Biochemist: The target is a bAvd-like domain-containing protein from the Patescibacteria group: MPIIHCISILYKELYATADKFPKQHKLGIHAEILRQSLKILSLAVEAAFKSKFLKLPILEKLRIEIEILKHLVRTENELKIIDTKIYLRLSEQLVEISKMTSGWLKFITQKGV

The starting design is an 85-residue minibinder: DLSEEERKELEELLKELKKVLKKKYKKGEVERFFVALDLGNVLISIRFKKGKPIDKLAIEFDLKDEKKRKEAIEKVKEIIKEVKN

Predicted starting complex, target first:
Amino acid sequence: MPIIHCISILYKELYATADKFPKQHKLGIHAEILRQSLKILSLAVEAAFKSKFLKLPILEKLRIEIEILKHLVRTENELKIIDTKIYLRLSEQLVEISKMTSGWLKFITQKGV
Amino acid sequence: DLSEEERKELEELLKELKKVLKKKYKKGEVERFFVALDLGNVLISIRFKKGKPIDKLAIEFDLKDEKKRKEAIEKVKEIIKEVKN
Repeated sequence: MPIIHCISILYKELYATADKFPKQHKLGIHAEILRQSLKILSLAVEAAFKSKFLKLPILEKLRIEIEILKHLVRTENELKIIDTKIYLRLSEQLVEISKMTSGWLKFITQKGV
Repeated sequence: DLSEEERKELEELLKELKKVLKKKYKKGEVERFFVALDLGNVLISIRFKKGKPIDKLAIEFDLKDEKKRKEAIEKVKEIIKEVKN
């Protein structure tokens, strides 16, 4: 599924970004970011396997967890742990994943009779 | 409320920027672009086929800070003018 692929790419980029981080950041906010990205992956996979009506609460939670990750990534940029170039690259991926989630929610609610 | 009007103005400017960039993308003049208003930031990245990319702009748009609202609007207007040239 395209959204699961996109989340997997995001995780790989987040993981690679930490390579040069001081230990303080690797074990602090960035560890939370990595855990959050895996939570998002798990929700997307669960939604893929659930029946149509059971997808709705999972996708609503996925939408919220994506917004949380956006705030954490913005916080890393505000703390100057990542520069604006990296922040924009990650933000583009997060915005795309957010749009995929919204599209999925719209699809199941339009056809959910 | 003046902050809500400025938000609407900014959203219309970003819509205009996307429209211009989509047209240039179809013509092969722009290789890649990203334009969004996300978490109170105006995010703009543009790579032209020829010339220097308009670099990584995270422009803070704060509904409580009039100066930042106006700076973001003016910066986006400048970018639109630059892209159209």

Where do they meet?

Structural biologist: The binder's strands and a loop lie against target helices, around K70, H71, R74 and the stretch from T84 to V95. All structures here are models, and the binding effects are computed from them, not measured. Each mutant is compared with the template, the best binder so far.

Biochemist: Give a verdict on L43M/A58V/E60L: tighter, looser or the same? L43 rests on target L88, A58 grazes target T84, and E60 has no steady partner.

Structural biologist: Predicted far looser. No reliable complex emerges, so the blame cannot be assigned to one swap.

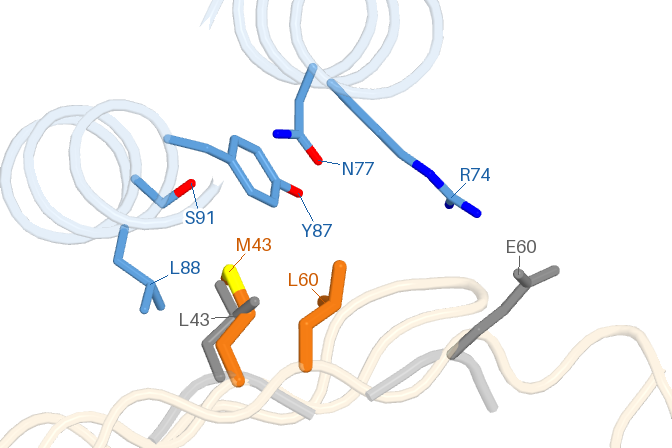
L43M and E60L on the template's pose near target R74, Y87 and L88, with old side chains gray, new ones orange and target residues blue. Only one of the repeated predictions is pictured each time, with dashes for its possible hydrogen bonds; only those that persist from model to model count as bonds in the text.

Biochemist: Does R32F/L39K leave binding better or worse? R32 forms a salt bridge with target E92. L39, in the loop, contacts target K70, H71 and R74, with a backbone hydrogen bond to R74.

Structural biologist: Much worse in the model, with no dependable placement. A lysine beside the target's positive K70 and R74 may be repelled.

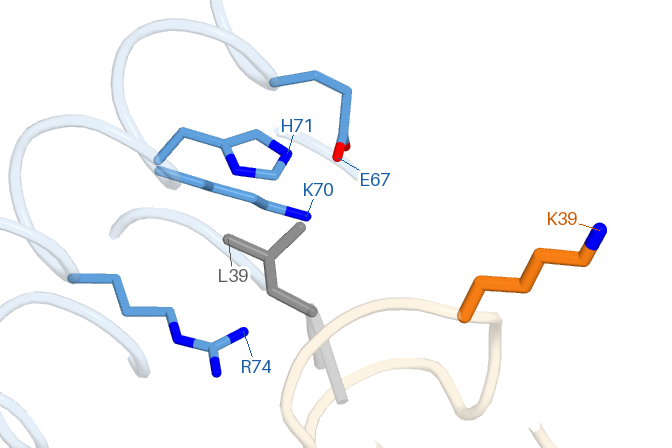
L39K on the template's pose, with target K70, H71 and R74.

Biochemist: Is R32Q/L43P/A58R a weaker binder? The old residues meet target E92, L88 and, faintly, T84.

Structural biologist: Yes, predicted far weaker, and its position is unresolved. Proline lacks the backbone NH used in strand pairing, so it could distort the second strand, though it isn't tested alone.

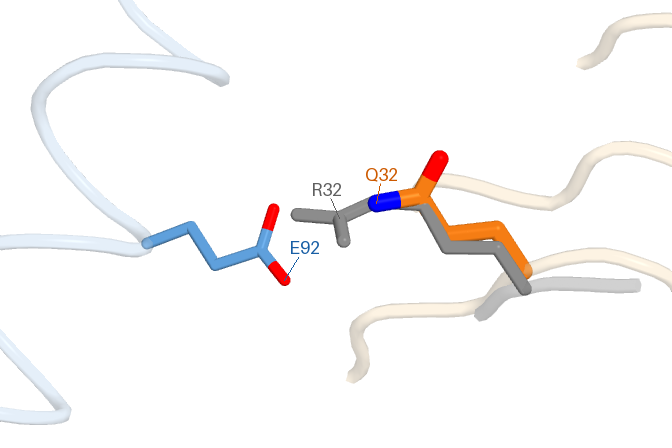
R32Q on the template's pose, with target E92.

Biochemist: Is R32E/F34H harmful or helpful? Besides R32's bridge, it alters F34, which lies over target S91, E92 and V95.

Structural biologist: Predicted very harmful, with no convincing complex. Glutamate would face the like charge of target E92, and histidine offers a smaller, more polar ring. Either could matter.

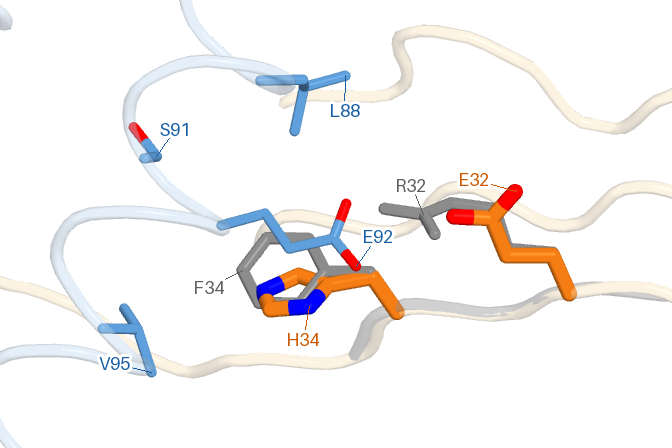
R32E and F34H on the template's pose, with target S91, E92 and V95.

Biochemist: After F34R/K56M/A58I, does it bind more or less avidly? F34 and A58 sit as before, and K56 lies against target T84 and K85.

Structural biologist: Far less avidly, the model suggests, and it cannot place the binder. Arginine may be a poor substitute for a ring covering nonpolar target V95.

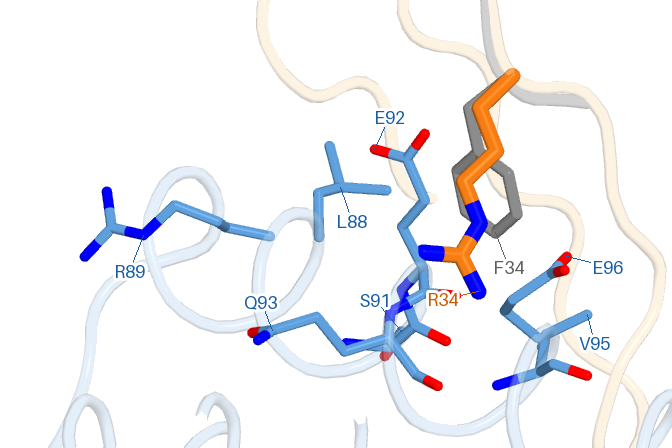
F34R on the template's pose, with target S91, E92 and V95.

Biochemist: Your verdict on R32K/F34R, at the two first-strand residues touching target E92?

Structural biologist: Predicted much looser, again without a trustworthy arrangement. Lysine keeps the charge at 32, so suspicion falls more on losing the phenylalanine.

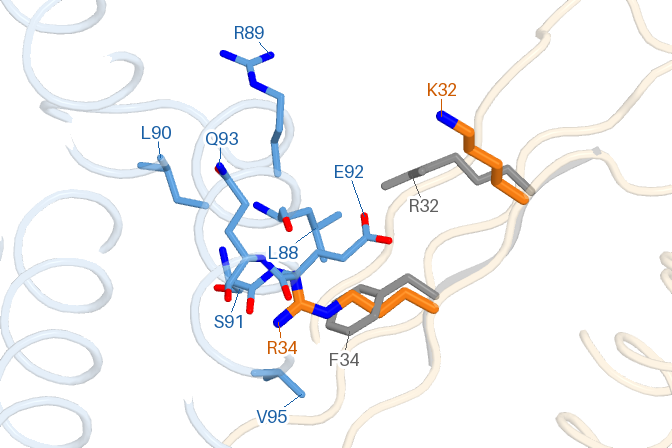
R32K and F34R on the template's pose, with target S91, E92 and V95.

Biochemist: Is E31K/D55Y/K56Y better or worse? E31 and D55 make no lasting contact, while K56 touches target T84 and the likewise positive K85.

Structural biologist: Better, by prediction, and it becomes the template. Y56 packs against target K85 and L88, while K31 and Y55 have no steady partners. Replacing a repelling charge with a ring plausibly helps, although three swaps share the result.

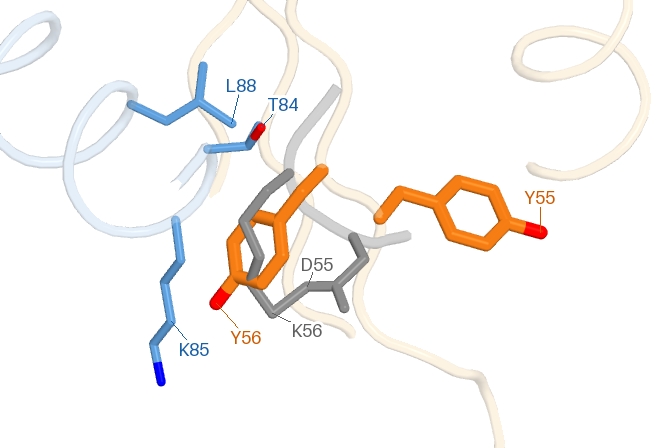
D55Y and K56Y, with target T84, K85 and L88.

Biochemist: Does F34W/L43I weaken it? F34 covers target S91, E92 and V95, and L43 now touches target Y87 as well as L88.

Structural biologist: Yes, greatly, as modelled, and no credible complex remains. Both swaps stay hydrophobic, so shape may matter: tryptophan is bulkier, and isoleucine branches closer to the backbone.

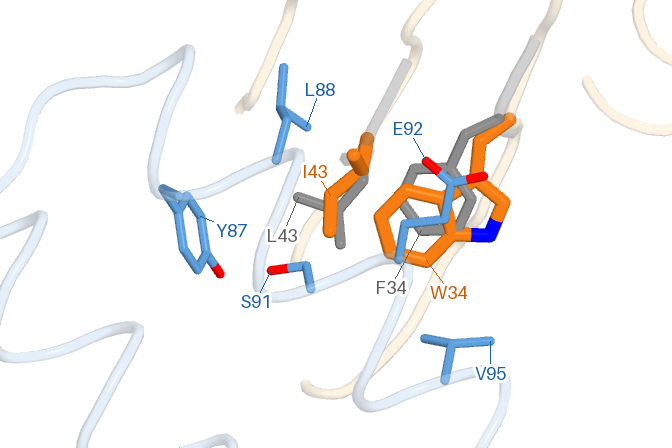
F34W and L43I on the template's pose, with target Y87, L88, S91, E92 and V95.

Biochemist: Is R32Y/D38W helpful or harmful? R32 pairs with target E92. D38 touches target V95 and forms a salt bridge with target K70.

Structural biologist: Computed to be severely harmful, with the docking left uncertain. Both bridging charges go at once, and tryptophan may crowd the small aspartate's space.

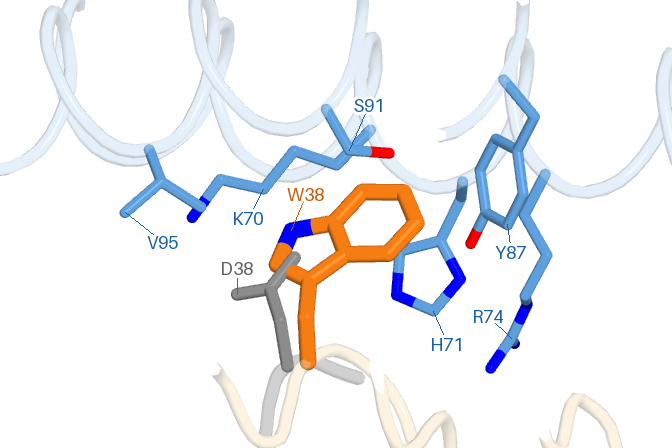
D38W on the template's pose, with target K70, R74 and V95.

Biochemist: More or less avid after L39Y/Y56W? L39 lies on target K70 and H71, and Y56 on target K85 and L88.

Structural biologist: Less avid, it seems from the prediction. W56 keeps the same partners. Y39 retains the backbone bond to target R74 but trades K70 and H71 for E67, so the ring may fit that spot poorly.

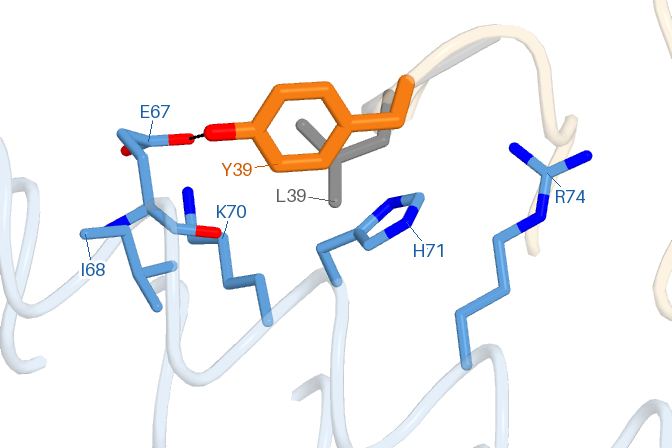
L39Y, with target E67, K70, H71 and R74.

Biochemist: Tighter, looser or the same with R32G/L39M? That changes the partner of target E92 and the leucine on target K70 and H71.

Structural biologist: Predicted about the same, so the template stays. G32 loses the bridge, while M39 packs on target K70, H71 and R74 and keeps the backbone bond. Either the bridge is dispensable or methionine compensates. Losing R32 therefore need not explain the earlier setbacks.

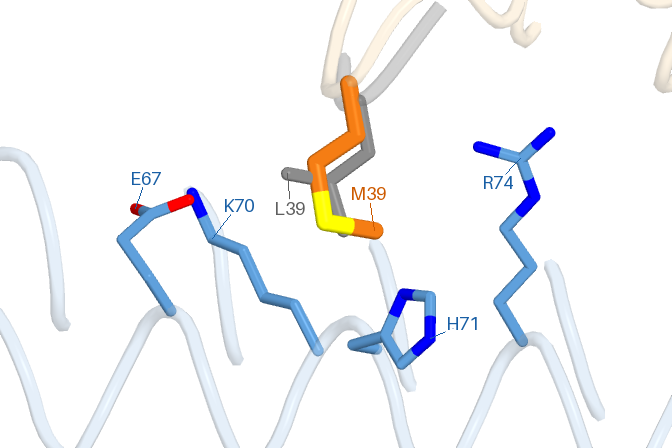
L39M, with target K70, H71 and R74.

Biochemist: Does F48P/E74K leave it better or worse? Neither binder residue steadily touches the target.

Structural biologist: Better in the model, and both swaps carry forward. The new residues make no steady contact either, but others shift. Y55 takes over target K85 and L88 from Y56, L39 gains packing on target R74, and A58 leaves target Y87. The effect is presumably indirect, and the contacts don't reveal its cause.

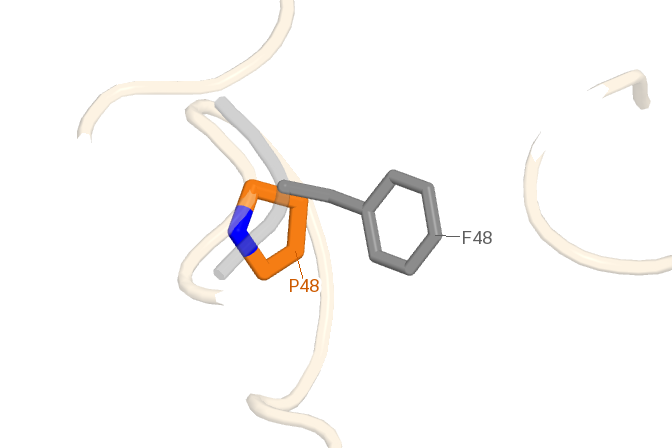
F48P, with no target residue close enough to be drawn.

Biochemist: Might N41Q/I59T make a weaker binder? N41 hydrogen-bonds to target Y87, and I59 has no regular partner.

Structural biologist: It is predicted stronger, in fact, and becomes the template. Q41 keeps that bond and also packs on target R74, probably thanks to its extra methylene. T59 makes no steady contact, but an indirect contribution is possible.

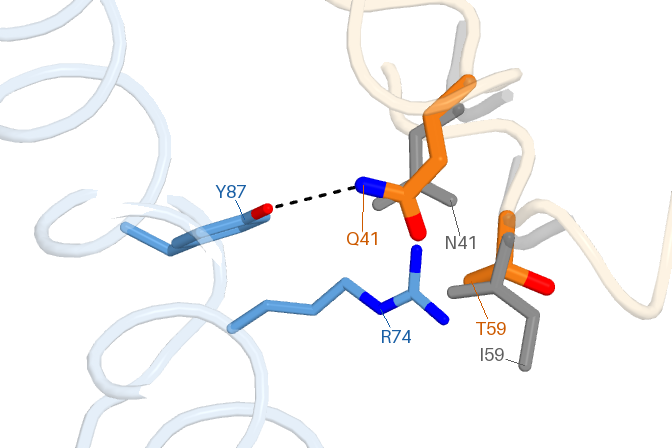
N41Q and I59T, with target R74 and Y87.

Biochemist: Is L39K/Q41L/S45D harmful or helpful? L39 touches target K70, H71 and R74, Q41 touches target R74 and Y87, and S45 lies on target L88.

Structural biologist: Very harmful, by prediction, with no reliable binding mode. Lysine again approaches positive residues, leucine cannot make the side-chain hydrogen bond, and aspartate puts charge beside a hydrophobic residue. Any of these could contribute.

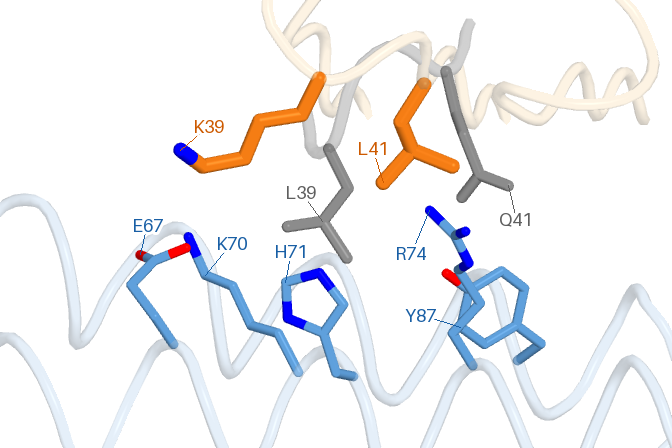
L39K and Q41L on the template's pose, with target K70, H71, R74 and Y87.

Biochemist: How avid is F34R/Y55W? F34 sits on target S91, E92 and V95, and Y55 on target K85 and L88.

Structural biologist: Predicted far less avid, with no well-defined complex. Every mutant replacing F34 fares this badly, which implicates that ring, although each carries other swaps.

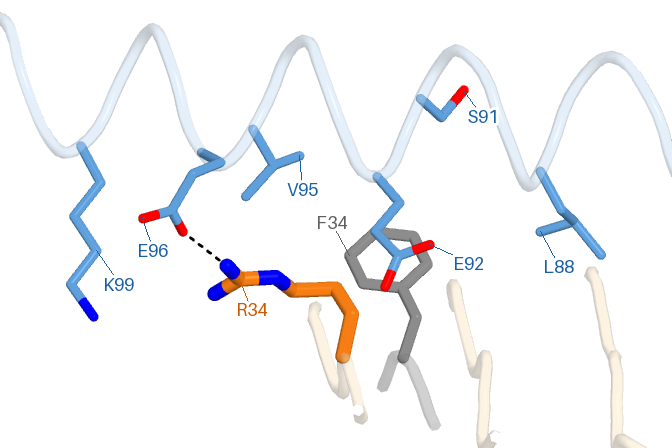
F34R, with target S91, E92 and V95.

Biochemist: Your verdict on D38L/S45M? D38 meets target K70 and V95, and S45 meets target L88.

Structural biologist: Looser, as computed. L38 keeps target V95 but loses K70 and its salt bridge. M45 touches target L88 and E92, and Q41 adds packing on target Y87. The extra packing apparently fails to repay the lost charge pair.

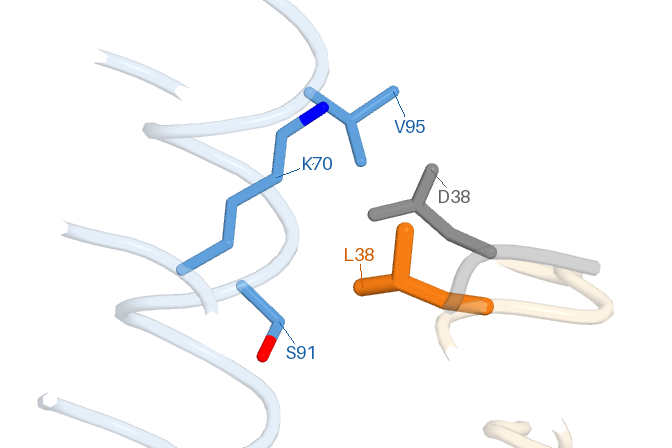
D38L, with target K70, S91 and V95.

Biochemist: Which design comes out best overall?

Structural biologist: The one carrying E31K/N41Q/F48P/D55Y/K56Y/I59T/E74K, predicted to bind far better than the start, with a confidently modelled interface: DLSEEERKELEELLKELKKVLKKKYKKGEVKRFFVALDLGQVLISIRPKKGKPIYYLATEFDLKDEKKRKEAIKKVKEIIKEVKN

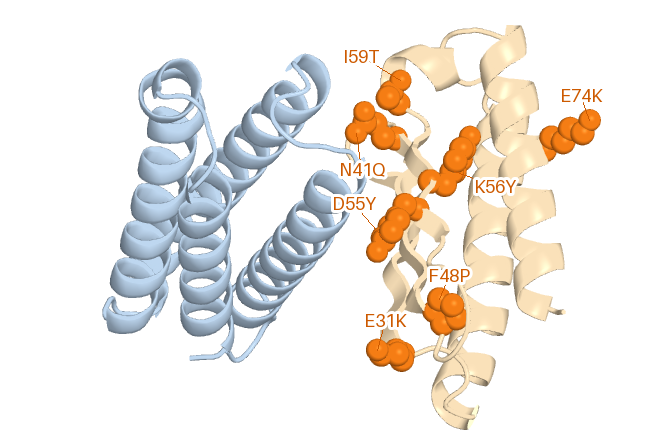
The whole final complex, with the target pale blue, the binder pale orange and side chains differing from the start as orange spheres.

Biochemist: So what does this target want from a binder?

Structural biologist: The predictions favor nonpolar packing along its helices, with polar partners for K70, R74 and Y87. Since the swaps come in groups, each preference is an inference.

On the binder, they favor phenylalanine at 34 over target S91, E92 and V95, and aspartate at 38 against target K70. Position 39 suits leucine or methionine, with its backbone bonded to target R74. Glutamine at 41 spans target R74 and Y87. Target L88 is covered by L43, S45 and Y55, and the tyrosines at 55 and 56 can each reach target K85 and L88. In the best design, L57 also rests on target T84 and Y87, and E60 pairs with target R74. R32's bridge to target E92 looks more negotiable.

They argue against replacing F34 or L43, removing D38's charge, putting a bulky ring at 39, and placing lysine beside the target's positive K70, R74 or K85.